Biochemist: The target is an AB hydrolase-1 domain-containing protein from Bacillales, possibly just one domain of it.

Target sequence: MIKPATMEFVSLSNGETIAYQEVGRQNTEILVLIHGNMTSSQHWDLVIEKLQDQYHIYALDLRGFGQSTYNQSIDSLQDFARDVKLFIDQLKLEKFSLMGWSMGGGVAMQFTANHPTFVEKLILVESVDIQFLKKILTGNRSYQV

Starting minibinder: LLTINKPYEDMTPEERKQYDKELMVMRQMDLITADIVLELKKIKSPRLKIYKITFILDDEGMLAGVIVQDLSN

Predicted complex (target, then binder):
Amino acid sequence: MIKPATMEFVSLSNGETIAYQEVGRQNTEILVLIHGNMTSSQHWDLVIEKLQDQYHIYALDLRGFGQSTYNQSIDSLQDFARDVKLFIDQLKLEKFSLMGWSMGGGVAMQFTANHPTFVEKLILVESVDIQFLKKILTGNRSYQV
Amino acid sequence: LLTINKPYEDMTPEERKQYDKELMVMRQMDLITADIVLELKKIKSPRLKIYKITFILDDEGMLAGVIVQDLSN
């Protein structure tokens, strides 16, 4: 059973406050989780339950999502990636695996392109509806089922 | 989120808008992934591992398949 999430908060130098979950502090390997559009770090709750015995996990609410502030508008994925860098710097994290769901995968990719030496594994996660997949498969893509 | 578990024609206008937006994001991620992999290949960081995991959902929203791609190299 998952306990209710305890949200932590960190102030960034750009004037935003980022809410996040931190679990698995006994583990040495760090995993940072970035949620997708229209959700928050709570989207990761089941993943956190499954992985907290193996990873020291940080799951942040992006600017404007969940319990994070929105004092400045977002114009691009770079703005999110810069927030992640400031978050990482404030928490003094130096090496970690980075996992992103959908839009959060784009943020993770942008962060990794900007700061590749921080990232051990970049993990991009998405889901597709089988009816949408049938429309795509009129093209030449191969899929493993 | 692709959690809407019904045919497109049965979706409300708001559900269709959200579904279409998520589809566009996934297409943009494919394009961004290719560009990022090319840029990362220029970097002397051979220990970086890149994976893409795609969950395939059936008409009821249940897991129908999983695709794992190793995008390293």

Structural biologist: Every structure and outcome here is predicted, and none rests on a binding measurement.

Biochemist: What does I50D/I53K/L57R do to the starting binder?

Structural biologist: It is predicted to diminish binding. Three hydrophobic residues on the binder's strand become charged, which might cost nonpolar contact, but neither design settles into a reliable pose, so there are no contacts to compare.

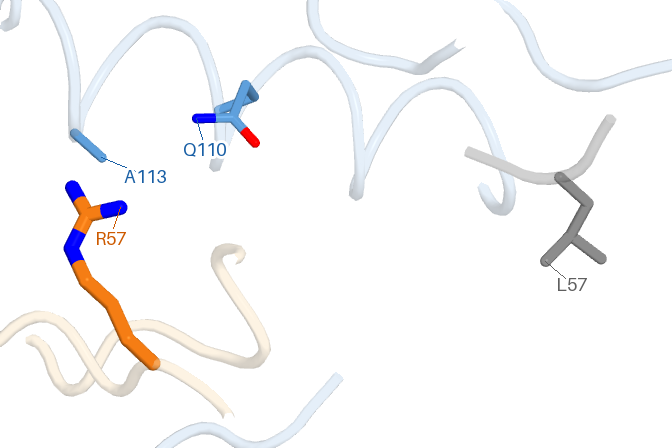
L57R is shown with the old binder laid onto the new pose, the old side chain in gray, the new one in orange, and target residues Q110 and A113 in blue. Dashes in these pictures mark polar contacts in a single prediction; the text goes by what most predictions agree on, which may be fewer bonds.

Biochemist: And F55V, on the same strand?

Structural biologist: The modelled interaction gets much stronger, and this becomes the running best. A well-defined pose appears, with binder V55 against target S127 and its backbone hydrogen-bonded to target E126 and V128. Valine favors strand conformations, which may help the two strands pair, though the contacts don't establish that.

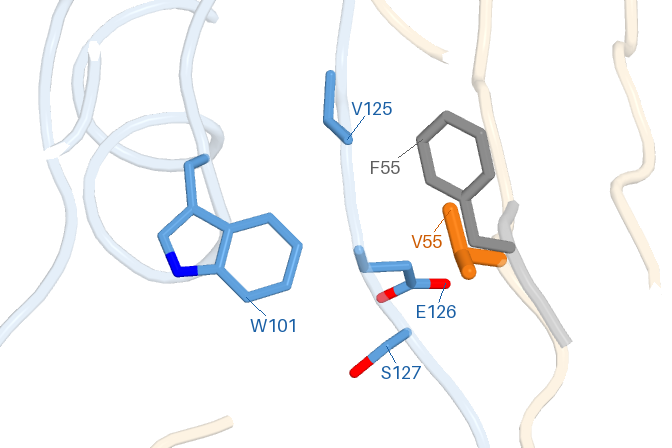
F55V is shown with target W101, V125, E126 and S127.

Biochemist: What about R27Y, in the binder's helix?

Structural biologist: It is predicted to destabilize the complex severely. Binder R27 lies against target L46, whereas the tyrosine hydrogen-bonds to target E126 in a shifted pose. New contacts form elsewhere, but binder M26, M29 and D30 leave target H43, W101 and V47. They apparently don't compensate for unseating the helix.

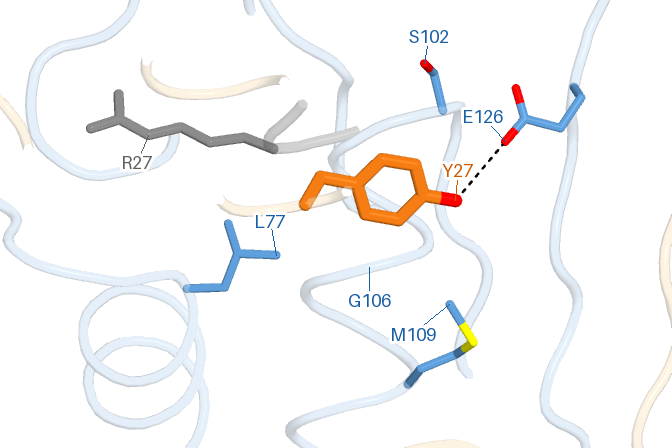
R27Y is shown with target L77, S102, G106, M109 and E126, the old binder laid onto the new pose.

Biochemist: How does L31W/K44L/L57M fare?

Structural biologist: The modelled interaction gets far weaker, and no dependable pose remains. Before, binder L31 touches target L46 and K50, binder K44 forms a salt bridge with target E29, and binder L57 pairs with the backbone of target V128 and I130. Added bulk or lost charge could be responsible, but the changes can't be separated.

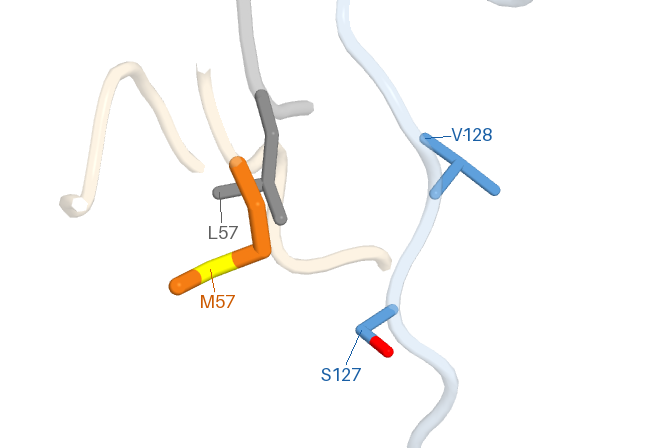
L57M is shown with target S127 and V128.

Biochemist: What happens with V37Y?

Structural biologist: It is predicted to diminish binding sharply. Binder V37, in the helix, nestles against target L51, Y55 and M99. Tyrosine keeps those and reaches target L31, S97 and I123 too, but binder L31, L38 and L40 lose contacts. The ring probably props the helix away from the surface.

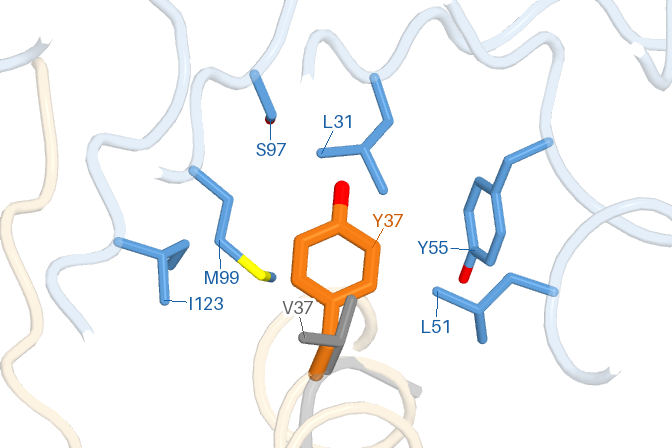
V37Y is shown with target L31, L51, Y55, S97, M99 and I123.

Biochemist: And L1M/K41R/V55F together?

Structural biologist: This mutant is predicted to boost binding, and all three changes enter the running best. Binder M1 rests on target W101, which leucine only grazes. Binder R41 keeps lysine's salt bridge to target E29 and its packing against target Q54 and Y55. Binder F55 retains the backbone pairing and adds target V125. Fuller packing may help, but no single change can take the credit. Evidently phenylalanine can fit here, so its size alone doesn't explain the uncertain starting pose.

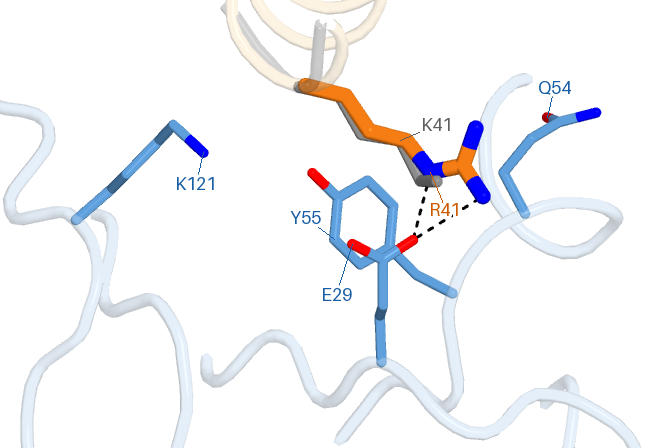
K41R is shown with target E29, Q54, Y55 and K121.

Biochemist: Where does R41K/K49M/D59E leave things?

Structural biologist: Predicted binding is about the same, so the running best stays. Binder K41 preserves the salt bridge, and binder M49 keeps its strand hydrogen bonds while adding contact with target K121. In the binder's loop, E59 still hydrogen-bonds to target Q131 and avoids aspartate's close approach to the like-charged target D129, without a net benefit.

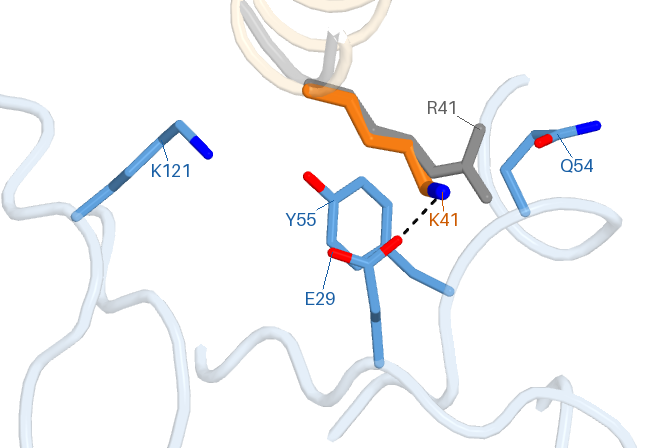
R41K is shown with target E29, Q54, Y55 and K121.

Biochemist: What about V37F/R41Q/D58L?

Structural biologist: The modelled interaction gets weaker. Binder L58 gains packing on target I130, and binder F37 reaches more target residues than valine, but binder L38 and L40 lose contact, as they do with tyrosine. Neutral binder Q41 gives up the salt bridge to target E29, and binder K44 loses its own. Crowding and lost charge pairing are both plausible causes.

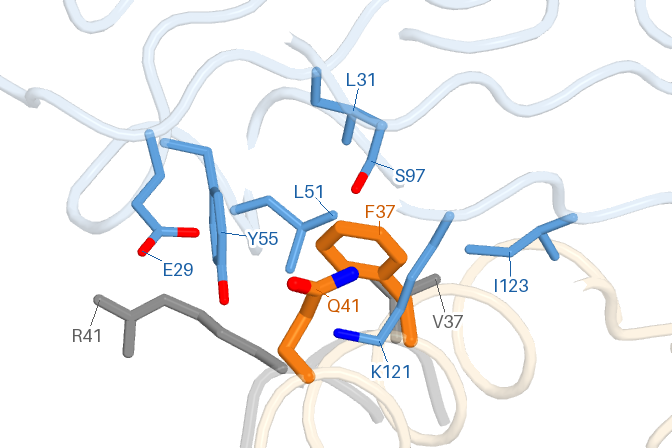
V37F and R41Q are shown with target E29, L31, L51, Y55, S97, K121 and I123.

Biochemist: And K49Q alone?

Structural biologist: The complex is predicted to be about as stable as before. Glutamine adds contact with target K121 and, like lysine, pairs with target E120 and L122 through its backbone. Those bonds need no particular side chain, which probably explains the tolerance.

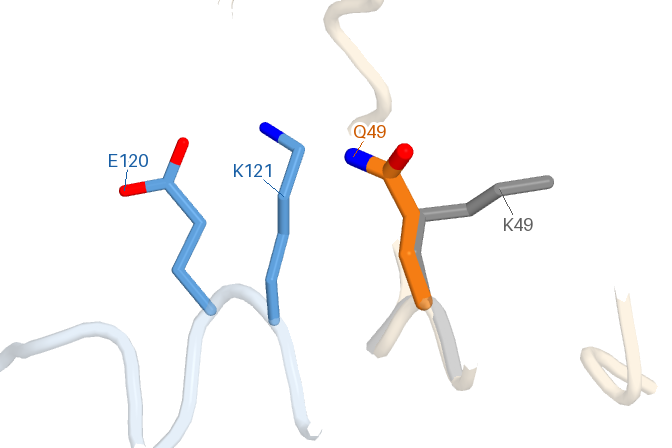
K49Q is shown with target E120 and K121.

Biochemist: What does R41M/I53Y/F55A do?

Structural biologist: It is predicted to destabilize the complex greatly. Binder M41 cannot form the salt bridge to target E29. On the binder's strand, Y53 loses isoleucine's contact with target I123, and A55 no longer reaches target V125. Both keep their backbone hydrogen bonds, suggesting that strand pairing needs support from the surrounding side chains.

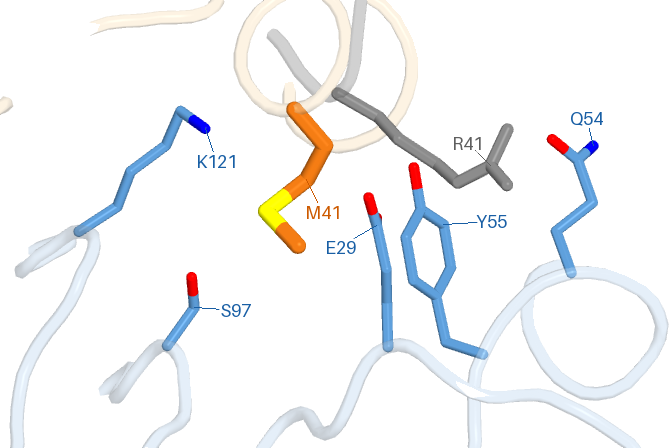
R41M is shown with target E29, Q54, Y55, S97 and K121.

Biochemist: How about M26G/M29Y/L48A?

Structural biologist: The modelled interaction weakens. In the helix, binder M26 has only a glancing contact to lose, though glycine may loosen the fold, and binder Y29 keeps methionine's contact with target W101. Shortening binder L48, in the loop, removes packing on target T112 and V119, possibly a hydrophobic anchor. The bond from binder K49 to target E120 also goes, as does the salt bridge from binder D35 to target K50.

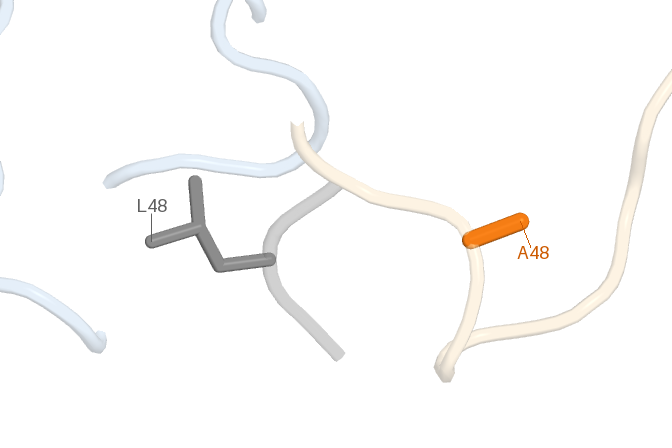
L48A is shown with the old binder laid onto the new pose and no target residue near enough to draw.

Biochemist: What happens with V37H?

Structural biologist: It is predicted to diminish binding greatly. Histidine makes no lasting contact where valine sits against target L51, Y55 and M99. The pose shifts, and binder R27, M29 and D30 lose contacts too. A polar ring seems poorly suited to this largely nonpolar site.

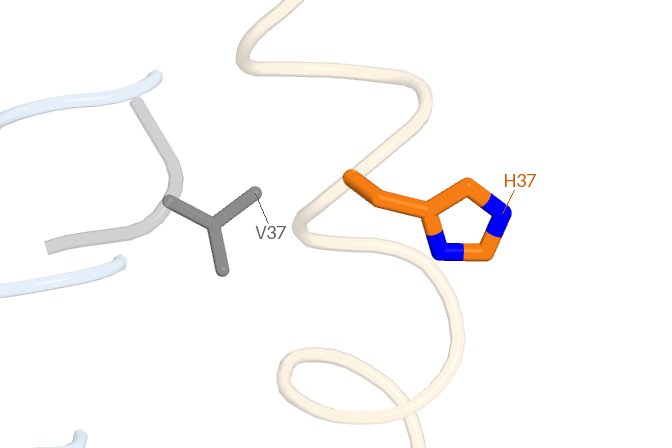
V37H is shown with the old binder laid onto the new pose and no target residue near enough to draw.

Biochemist: And T54V, on the strand?

Structural biologist: The modelled interaction is essentially unchanged. Valine keeps threonine's contact with target V128 and adds target E126. The two side chains have similar branched shapes, so the hydroxyl appears dispensable.

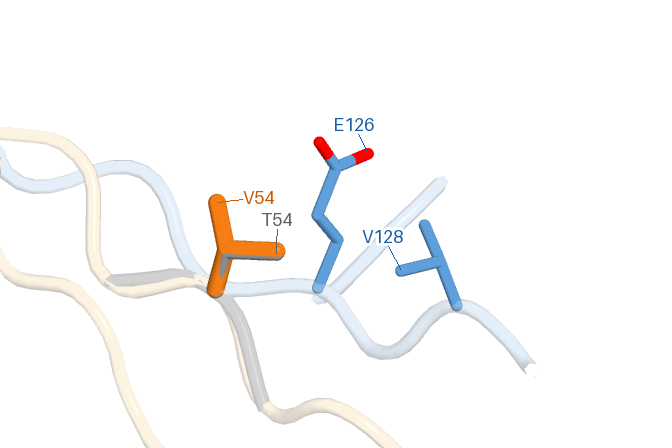
T54V is shown with target E126 and V128.

Biochemist: What comes of R27E/L31F/D58N?

Structural biologist: The modelled interaction becomes much weaker, and the pose moves. Binder E27 and F31 both lose the hold their predecessors have on target L46, and binder D30, T33 and A34 also shed contacts. Binder N58, like aspartate, only brushes the target. That points toward the helix changes, without singling out either.

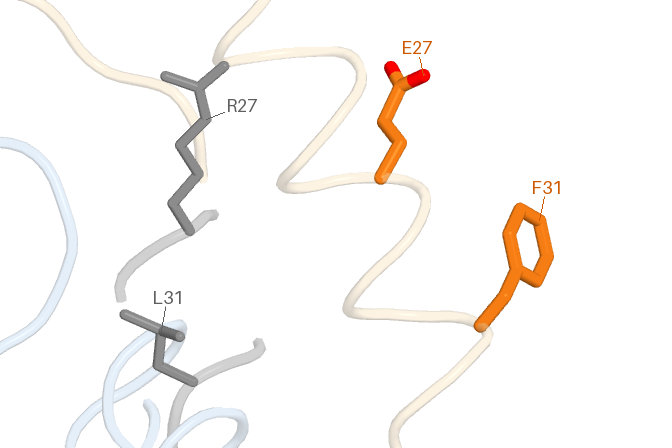
L31F and R27E are shown with the old binder laid onto the new pose and no target residue near enough to draw.

Biochemist: What about M1Q, at the binder's N terminus?

Structural biologist: Predicted binding holds level. Glutamine lies on target W101 as methionine does, and adds a hydrogen bond to target S127. A long, flexible side chain seems sufficient, even a polar one.

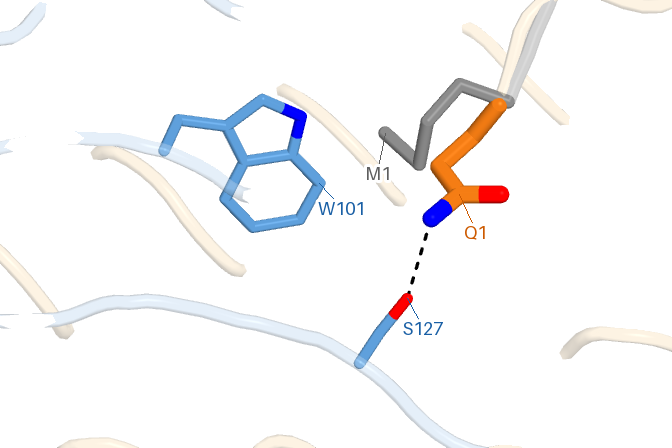
M1Q is shown with target W101 and S127.

Biochemist: And D30W/I43M/Y51G?

Structural biologist: This is predicted to destabilize the complex badly. Binder D30 touches target L46 and V47, while tryptophan spreads over target H43, W44, V47 and W101. Meanwhile binder M43 loses a backbone hydrogen bond to target K121, and binder G51 loses tyrosine's packing on that residue. Binder K44 and L48 let go of their partners too, so the loop's losses may outweigh anything tryptophan adds.

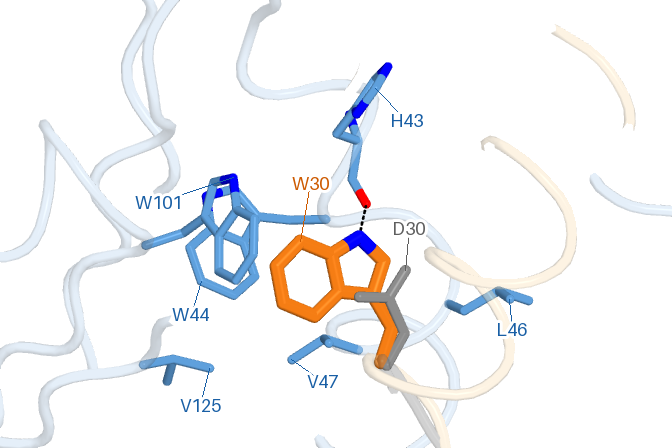
D30W is shown with target H43, W44, L46, V47, W101 and V125.

Biochemist: What does F55Y do?

Structural biologist: The modelled interaction stays much as it is. Tyrosine keeps phenylalanine's packing on target V125 and S127 and the same backbone bonds. Its hydroxyl seems to be accommodated without finding a partner.

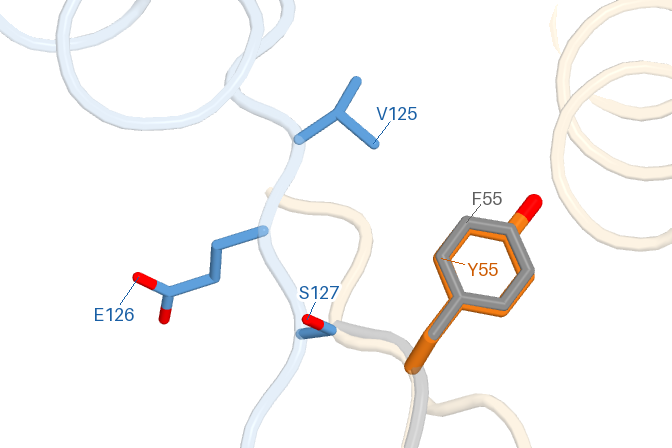
F55Y is shown with target V125, E126 and S127.

Biochemist: How does T33W fare?

Structural biologist: It is predicted to diminish binding steeply. Binder T33, in the helix, touches target M99, and tryptophan adds target W44, V47 and V125. The contacts alone don't explain the drop, though so large a ring may be strained between helix and target.

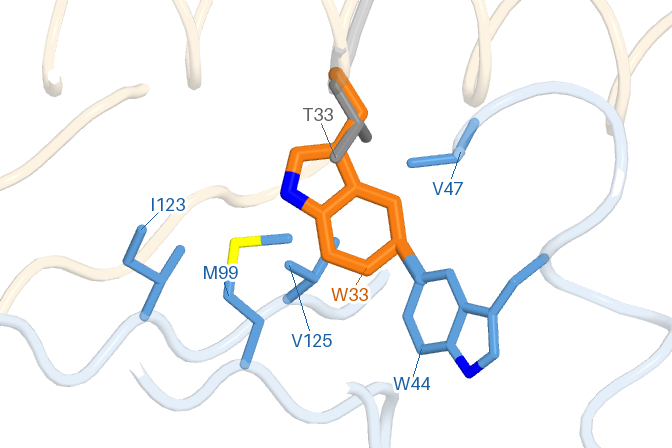
T33W is shown with target W44, V47, M99, I123 and V125.

Biochemist: And R41K by itself?

Structural biologist: Predicted stability hardly moves. Lysine keeps the salt bridge to target E29 and the packing on target Q54 and Y55. Either long, positive side chain appears to serve, so arginine is unlikely to account alone for the earlier gain.

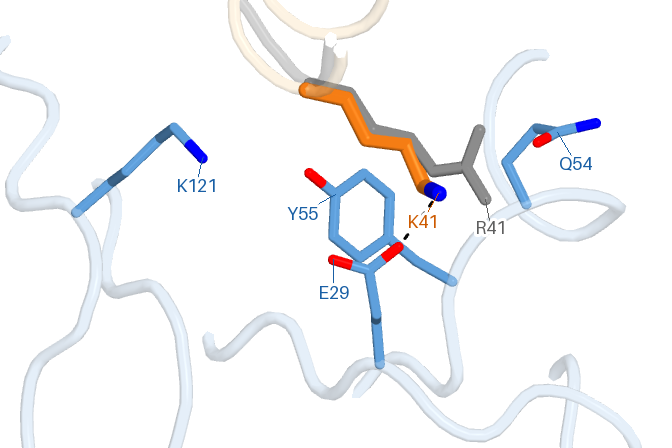
R41K is shown with target E29, Q54, Y55 and K121.

Biochemist: Which design comes out best overall?

Structural biologist: The one from L1M/K41R/V55F. Because binder position 55 reverts, it differs from the start only by L1M/K41R. It has a confident modelled interface and is predicted to bind far better, a larger gap than the contacts of two conservative changes explain.

Its sequence is: MLTINKPYEDMTPEERKQYDKELMVMRQMDLITADIVLELRKIKSPRLKIYKITFILDDEGMLAGVIVQDLSN

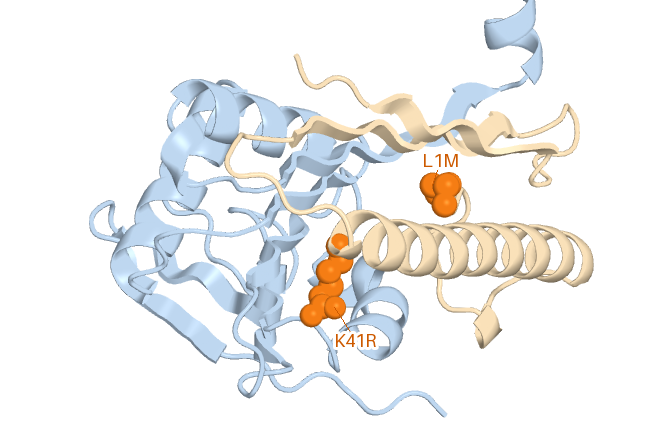
The whole final complex is shown with the target in pale blue, the binder in pale orange, and the side chains that differ from the start as orange spheres.

Biochemist: So what does this target want from a binder?

Structural biologist: The predictions favor a strand and a helix working together. Binder residues 49 to 57 pair by their backbone with target E120 through I130, supported by hydrophobic I53 and an aromatic residue at 55, where valine also gives a confident pose. Binder positions 1, 49 and 54 tolerate the single changes tried.

On the binder's helix, they favor compact T33 and V37 against target M99 and L51, and R27 and L31 against target L46. Target E29 suits arginine or lysine at binder position 41, backed by K44, while binder L48 covers target T112 and V119. The evidence for L31, K44, L48 and I53 comes only from combined changes.

The predictions argue against rings at binder positions 27, 33 and 37, and more tentatively against removing the positive charges near target E29 or trimming the loop and strand side chains. Extra contacts from a bulky residue repeatedly accompany a weaker modelled complex.